# Editing a minibinder against a Psychromonas histone acetyltransferase

The target is a histone acetyltransferase from Psychromonas, possibly just one domain of it: MLAADKPYRIVTYCCDYAVEVTDIFYAAVHSIDPKVYSLAQQSAWATLPINYRQWAKRLSVKKPFLLLIEEQVVGFMELDDDGHIDCAYVHPHFQQQGVGSLLLTYIINHAQGMGLPVLYVEASMLAKPLFEKFGFKIVRQQTAWRNGLAFVQYVMQRNISFKVKKGKYNA

The starting design is a 78-residue minibinder: MATAEELYAEIERLGRLPPREAARLRRKYEQHVEFSDSPEEEARFAEFAQRILDVVREEGGDPERTAQRASELLGQPV

The two are predicted to dock like this:
């Protein structure tokens, strides 16, 4: 049974989730196949020891959307007010089970409700197929540098149609 | 030498940073203002802001080159 087939909730972050969200980021990065991102790249991207205070500060601003299954956070995705999708991570035990797709579906619907015209992201090689599935197109390839190591990123974007409102609000 | 505030203000005054990169920088600056609490954090942000300012000056009126180089810097930790 895939995680996406189970009852789930998507909620907005509150500080009670800070440790759990931070642990997902670190677990997801350090579980990557070393043939995709070497152990050195993983350590450069998610540097140990975990700085929980810095993550809590970040999360208080970013306020990601969280997907919960049986009250466990299994993934999160951040959306900035201009349509920028920033961090997007799924717990290793729930990867390849539709969690990312549920979060991205939610994000797209939320962005439509906000009236955002475009979503954009700097996708890793691992995340690129998810965004392609959802109609994002590559604008360019770039290199991110983190702690002295290079990471290939794909700048991708997708247009969003505004939700059509009924025209009789003043009737 | 220049403070994070002075460097950010100069980048804004020049107005050459494309809209997405400007929004990303503004968010990082706002987080710096609200949460940074040490001289070391101030110095790191100032150095980062100086690098962005250098890109804006070096690339002149080429928005695609500016966006590419700034986006690469914005992807680094501060």

The site spans a target helix carrying K57, R58, V61 and K62, an acidic loop from D80 to D82 with H84 nearby, and strands bearing Y120, E122, Q157 and the stretch from R140 to R146. The binder meets it mainly with helix 2, helix 4 and the loops that follow them.

Each candidate makes one edit to the current lead, the best design so far, and is compared with it. All structures and outcomes here are computed predictions, and none has been measured in the lab.

## 1. R24Y

What does R24Y do to binding? It impairs predicted binding.

The binder's R24, on helix 2, rests against the target's H84 and forms a salt bridge with E122. Tyrosine could offer H84 a ring, but it has no positive charge for E122, which may be the problem. The model cannot place this candidate reliably, and the starting design remains the lead.

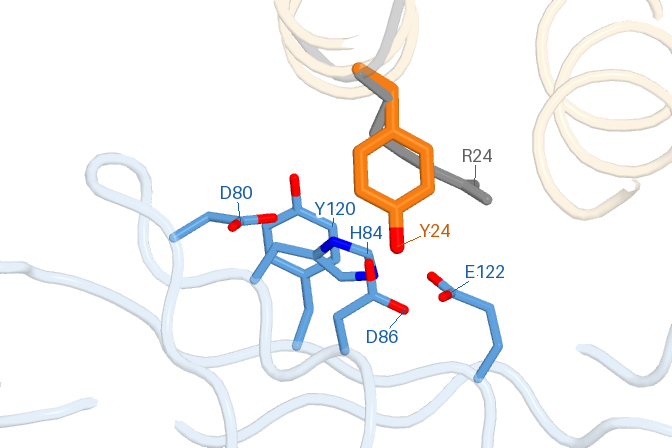
R24Y laid onto the earlier design's pose near H84 and E122, with the old side chain gray, the new one orange and target residues blue. Each close-up shows one of several predicted models, with close polar atoms joined by dashes; some don't hold up in repeat predictions, and the text doesn't count them.

## 2. R27D

Is R27D likely to improve, impair or maintain binding? It likely impairs it, according to the prediction.

Further along helix 2, the binder's R27 forms salt bridges with the target's D80, D81 and D82, despite lying near the positive K62. Aspartate would point a negative charge at that acidic loop, plausibly turning attraction into repulsion. No dependable pose emerges, and R27 stays.

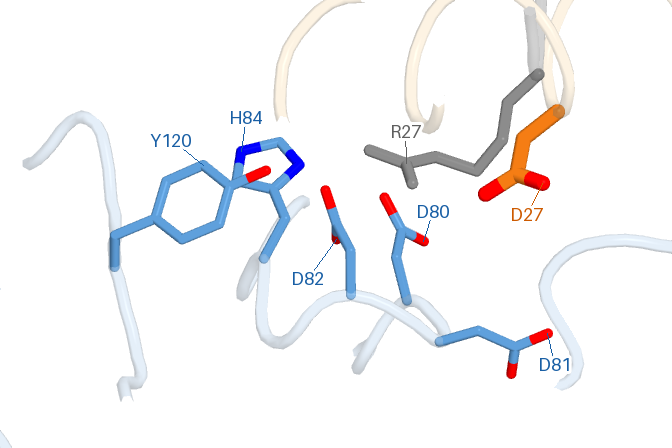
R27D beside the target's D80, D81 and D82.

## 3. R26L

Would R26L be a step backward? Yes, modelled binding worsens.

The binder's R26 also reaches the acidic loop from helix 2, pairing with the target's D81. Leucine suits a helix but has nothing to offer a carboxylate. The candidate's pose is uncertain, so the lost pairing is only a likely explanation. The edit is dropped.

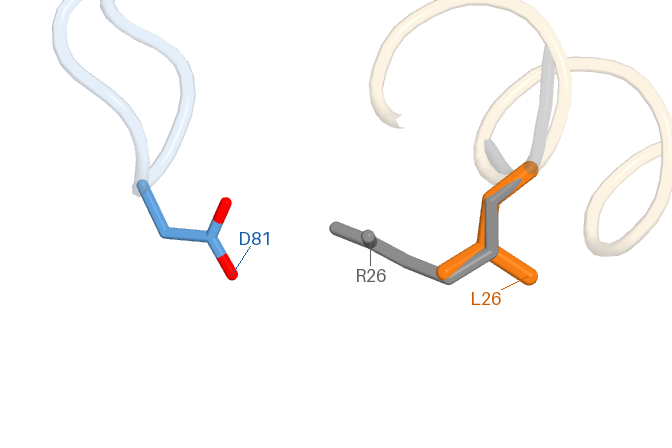
R26L laid onto the earlier design's pose, next to the target's D81.

## 4. R24K

Does R24K weaken or strengthen the binder's grip? It weakens the predicted grip.

Lysine keeps the charge that R24 presents to the target's E122, yet the model finds no convincing placement. Since tyrosine also fell short, neither a flat group nor a charge seems sufficient alone. Arginine's guanidinium supplies both, along with several hydrogen-bond donors, and the lead keeps it.

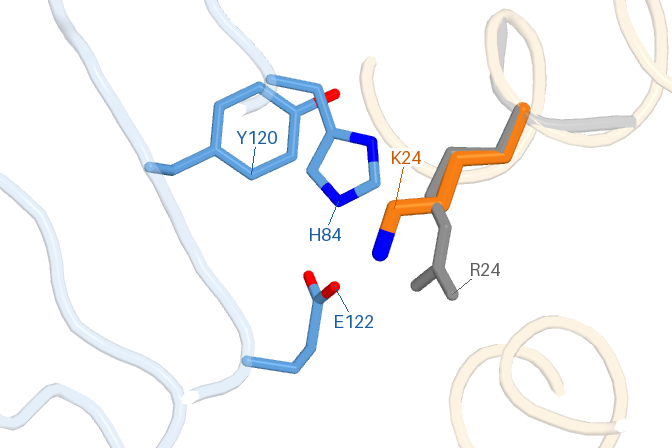
R24K laid onto the earlier design's pose, with the target's H84, Y120 and E122.

## 5. E21W

Does E21W give the target a stronger partner than the current lead? No, it is expected to be a weaker one.

The binder's E21, on helix 2, makes a salt bridge with the target's R140. Tryptophan can stack against arginine, but here it probably costs a useful charge pair while adding awkward bulk. The resulting pose is too uncertain to interpret, and E21 is retained.

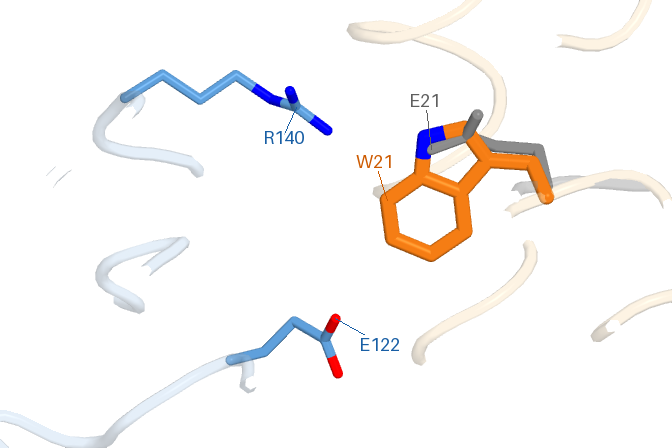
E21W laid onto the earlier design's pose, near the target's E122 and R140.

## 6. G75S

Does G75S favour or disfavour binding? It strongly favours predicted binding.

The binder's G75, at the end of helix 4, only grazes the target's A144 and W145. Serine adds a hydroxyl that hydrogen-bonds to the target's Q142. A small polar group suits the glutamine's amide, and the new bond plausibly secures this end of the binder against the strand. This candidate becomes the current lead.

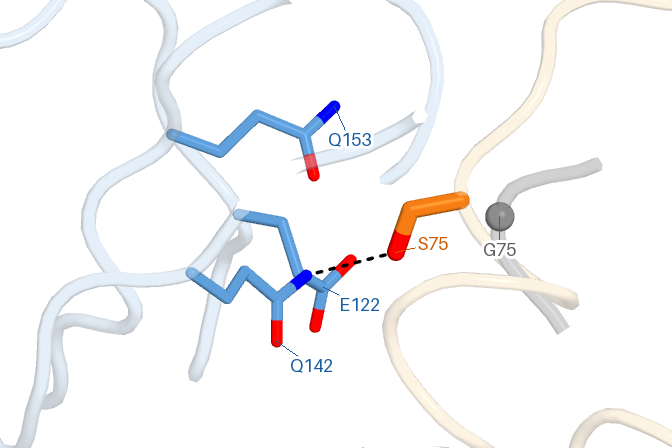
G75S with the target's E122, Q142 and Q153.

## 7. Q31E

How does binding respond to Q31E? It improves in the model.

The binder's Q31, on helix 2, leans on the target's V61. Glutamate gives up that contact and makes only glancing contact with K57 and R58. No salt bridge appears, but a negative charge near this basic helix may help through longer-range attraction. The current lead now carries G75S and Q31E.

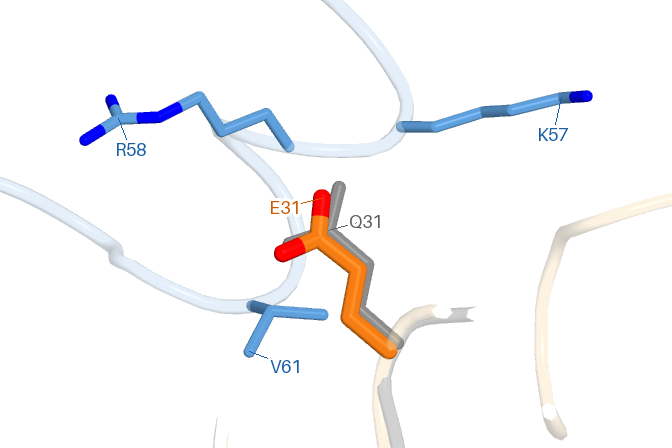
Q31E near the target's K57, R58 and V61.

## 8. P77Q

Should we expect P77Q to improve, impair or maintain binding? It likely improves it, going by the model.

Position 77 lies in the binder's tail, after helix 4. Both proline and glutamine lie against the target's R146, so the contacts do not explain the gain. A more flexible backbone might let the tail settle better. P77Q joins G75S and Q31E in the current lead.

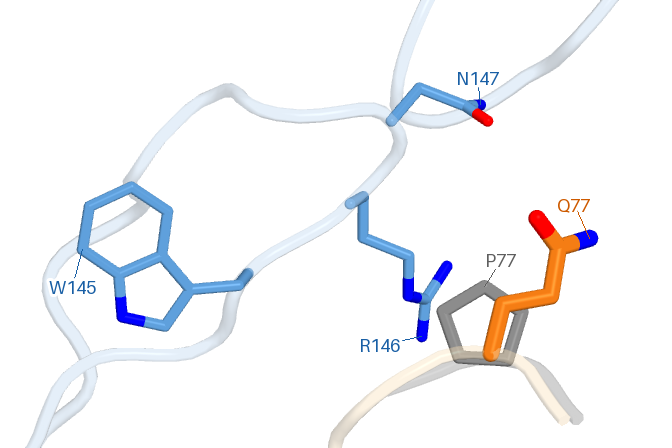
P77Q alongside the target's W145, R146 and N147.

## 9. A9L

Is A9L a step backward for this binder? Yes, predicted binding worsens sharply.

Position 9 is on the binder's helix 1, and neither alanine nor leucine touches the target consistently there. Elsewhere, the binder's R24 stops packing against the target's E122, though that hardly accounts for so large a drop. The bigger side chain may disturb how the binder's own helices fit together. A9 stays.

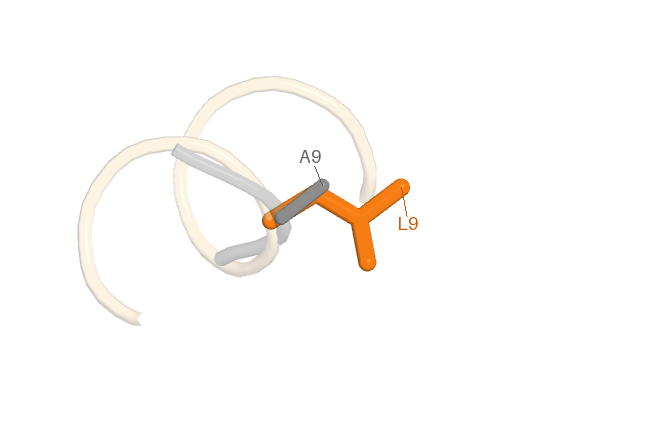
A9L, with no target residue close enough to be drawn.

## 10. P19E

Does P19E loosen or tighten the grip? Neither, as the computed grip is essentially unchanged.

The binder's P19 sits at the start of helix 2 without any lasting contact with the target, and glutamate makes none either. Both residues are common in the first turn of a helix, which may be why the swap is tolerated. The current lead keeps its proline.

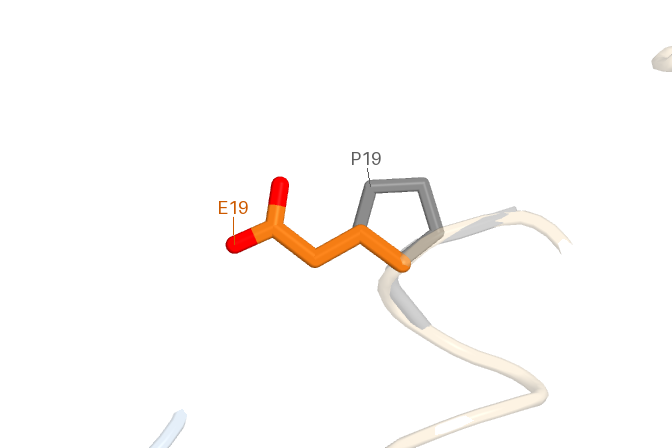
P19E, with no target residue near enough to appear.

## 11. R27K

Would R27K make a stronger partner for the target? No, the model predicts a weaker one.

In the current lead, the binder's R27 lies against the target's D80 and forms salt bridges with D80 and D82. Lysine still touches D80 but loses the bridges, and the binder's R24 no longer packs against E122. Taken with R27D, this suggests that the loop needs both a positive charge and arginine's broad, forked tip. R27 stays.

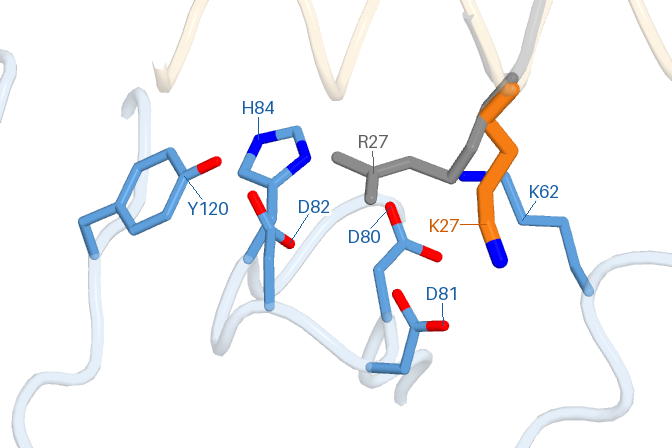
R27K among the target's K62, D80, D81 and D82.

## 12. R24I

Does R24I work for or against binding? It works heavily against predicted binding.

The current lead's R24 nestles against the target's H84 and E122 and pairs with the latter's charge. Isoleucine is short and nonpolar, and its branched shape is less suited to a helix, so it probably cannot replace those interactions. The model gives no trustworthy pose, and the edit is discarded.

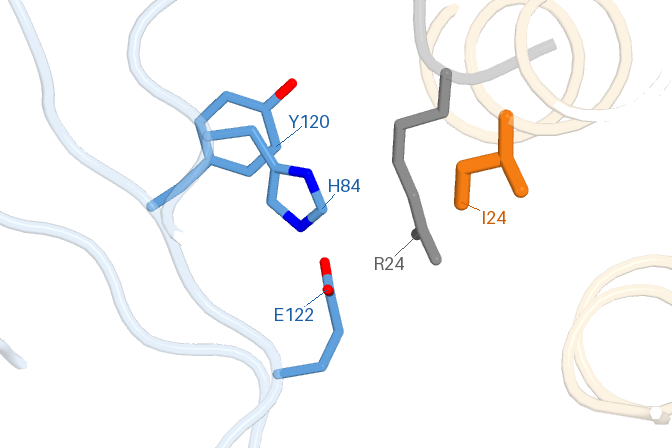
R24I with the target's H84, Y120 and E122.

## 13. Q68R

What is the effect of Q68R on binding? Predicted binding is about the same.

The binder's Q68, on helix 4, rests on the target's R140, and arginine does too despite the like charge. Perhaps the long side chain matters more here than its tip. The binder's R24 again loses its packing against E122, so that change alone need not be costly. The current lead keeps Q68.

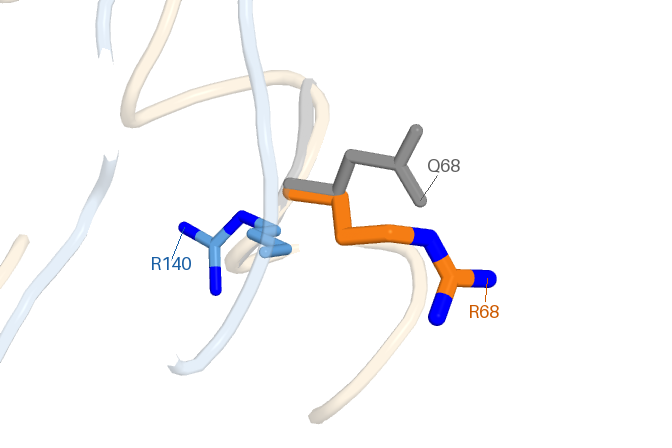
Q68R against the target's R140.

## 14. R24H

Is R24H likely to help, harm or preserve binding? The prediction is that it harms binding severely.

Histidine is shorter than arginine and mostly neutral, and it keeps no stable contact where R24 held the target's H84 and E122. Helix 4 changes partners too. The binder's S71 moves its hydrogen bond from the target's Q142 to R140, while S75 loses its bonds to Q142 and Q153 and lies against A144.

R24 therefore seems to help position the whole binder, and it stays. Tyrosine, lysine, isoleucine and histidine all lack its combination of reach, charge and a flat tip.

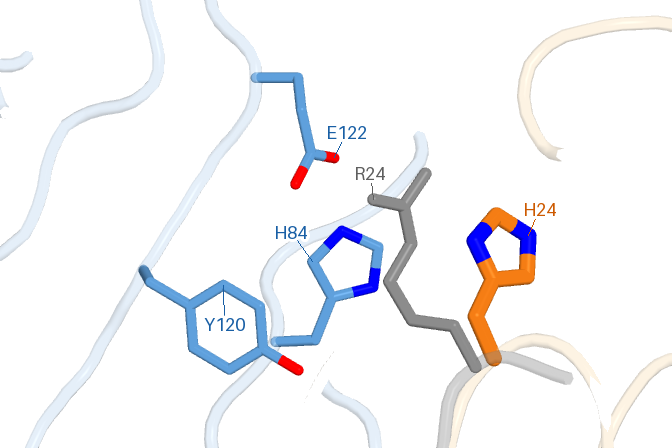
R24H near the target's H84, Y120 and E122.

## 15. R20Y

Would R20Y set the binder back? Yes, modelled binding is much worse.

Near the start of helix 2, the binder's R20 lies on the ring of the target's Y120 and hydrogen-bonds to Q157. Tyrosine can in principle both stack and hydrogen-bond, but its rigid ring may be unable to do both here. Its pose is too doubtful to check that idea, and R20 is retained.

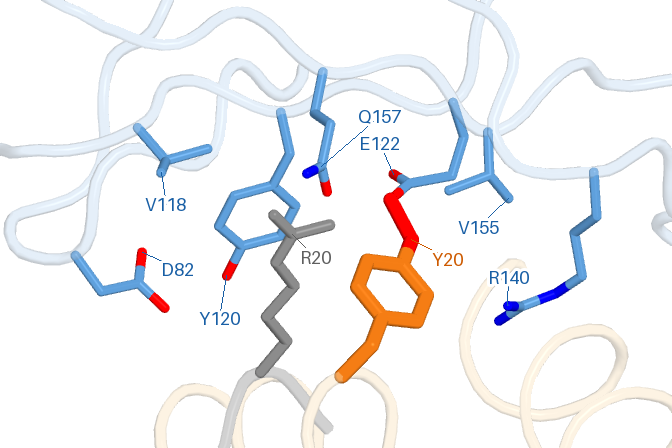
R20Y with the target's V118, Y120, V155 and Q157.

## 16. R20K

Is the grip weaker or stronger with R20K? The predicted grip is far weaker.

Lysine preserves R20's charge but lacks the flat group that can lie on the target's Y120 while donating a hydrogen bond to Q157. Again the model cannot settle on a placement. Both replacements suggest that arginine's particular geometry matters here, and the current lead is unchanged.

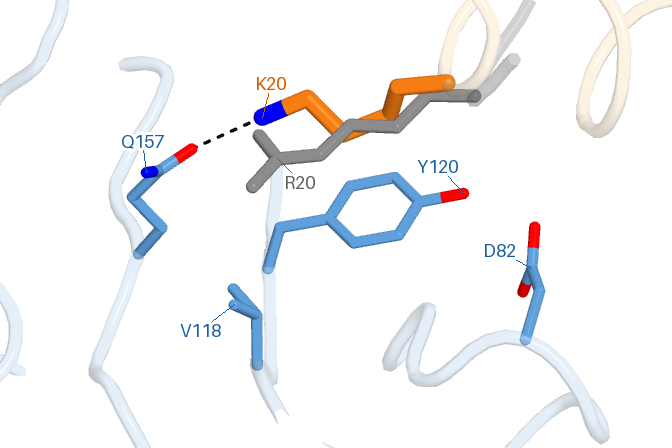
R20K near the target's D82, Y120 and Q157.

## 17. A23K

Does the target gain a stronger partner with A23K? No, it is predicted to get a much weaker one.

The binder's A23, on helix 2, just brushes the target's D82. Lysine presses against D82 without forming a salt bridge. Elsewhere, the binder's S71 gains a hydrogen bond to R140, and R24 loses its packing against E122. The contacts leave the size of the drop unexplained, though a long side chain may crowd the neighbouring arginines. A23 stays.

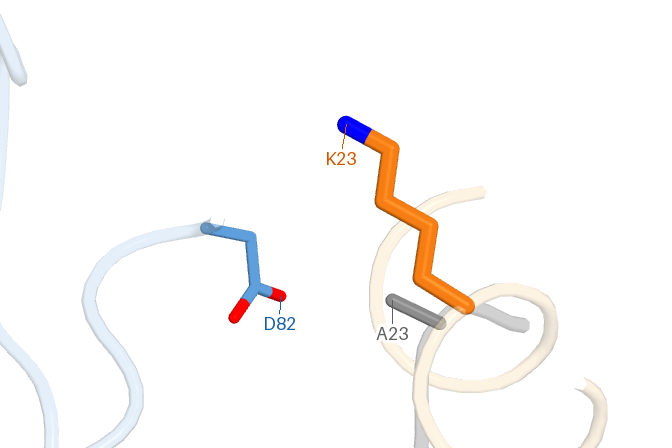
A23K beside the target's D82.

## The final design

The best design overall is candidate 8, which carries G75S, Q31E and P77Q: MATAEELYAEIERLGRLPPREAARLRRKYEEHVEFSDSPEEEARFAEFAQRILDVVREEGGDPERTAQRASELLSQQV

Its predicted binding is far better than the starting design's, and the model is confident in its interface.

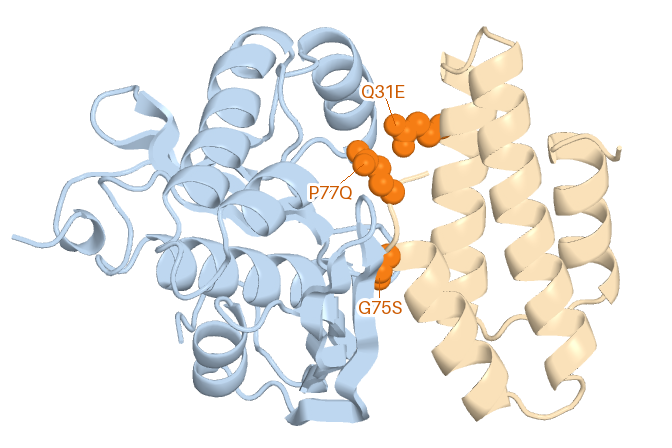
The whole final complex, with the target pale blue, the binder pale orange and side chains that differ from the start shown as orange spheres.

## What this target wants

The predictions favour arginines along the binder's helix 2: R20 for the target's Y120 and Q157, R24 for H84 and E122, and R27 for D80 and D82. They also favour an acidic E21 opposite the target's R140 and an acidic E31 near its basic helix. R26 is preferred to leucine, although its salt bridge to D81 is absent from the final model.

On helix 4, the predictions favour a small hydrogen-bonding residue at 75, where serine reaches the target's Q142 and Q153 in the final design. In the tail, glutamine at 77 is preferred to proline against the target's R146. The binder's F35, S71, E72 and Q76 also make contacts, but they were never varied. Positions 19 and 68 each tolerate the one replacement tried.

The predictions argue against replacing the arginines at 20, 24 and 27, even with lysine, and against pointing an acid at the target's acidic loop. They also warn against enlarging the binder's A9 or A23, where extra bulk appears costly even though the alanines make little or no contact with the target.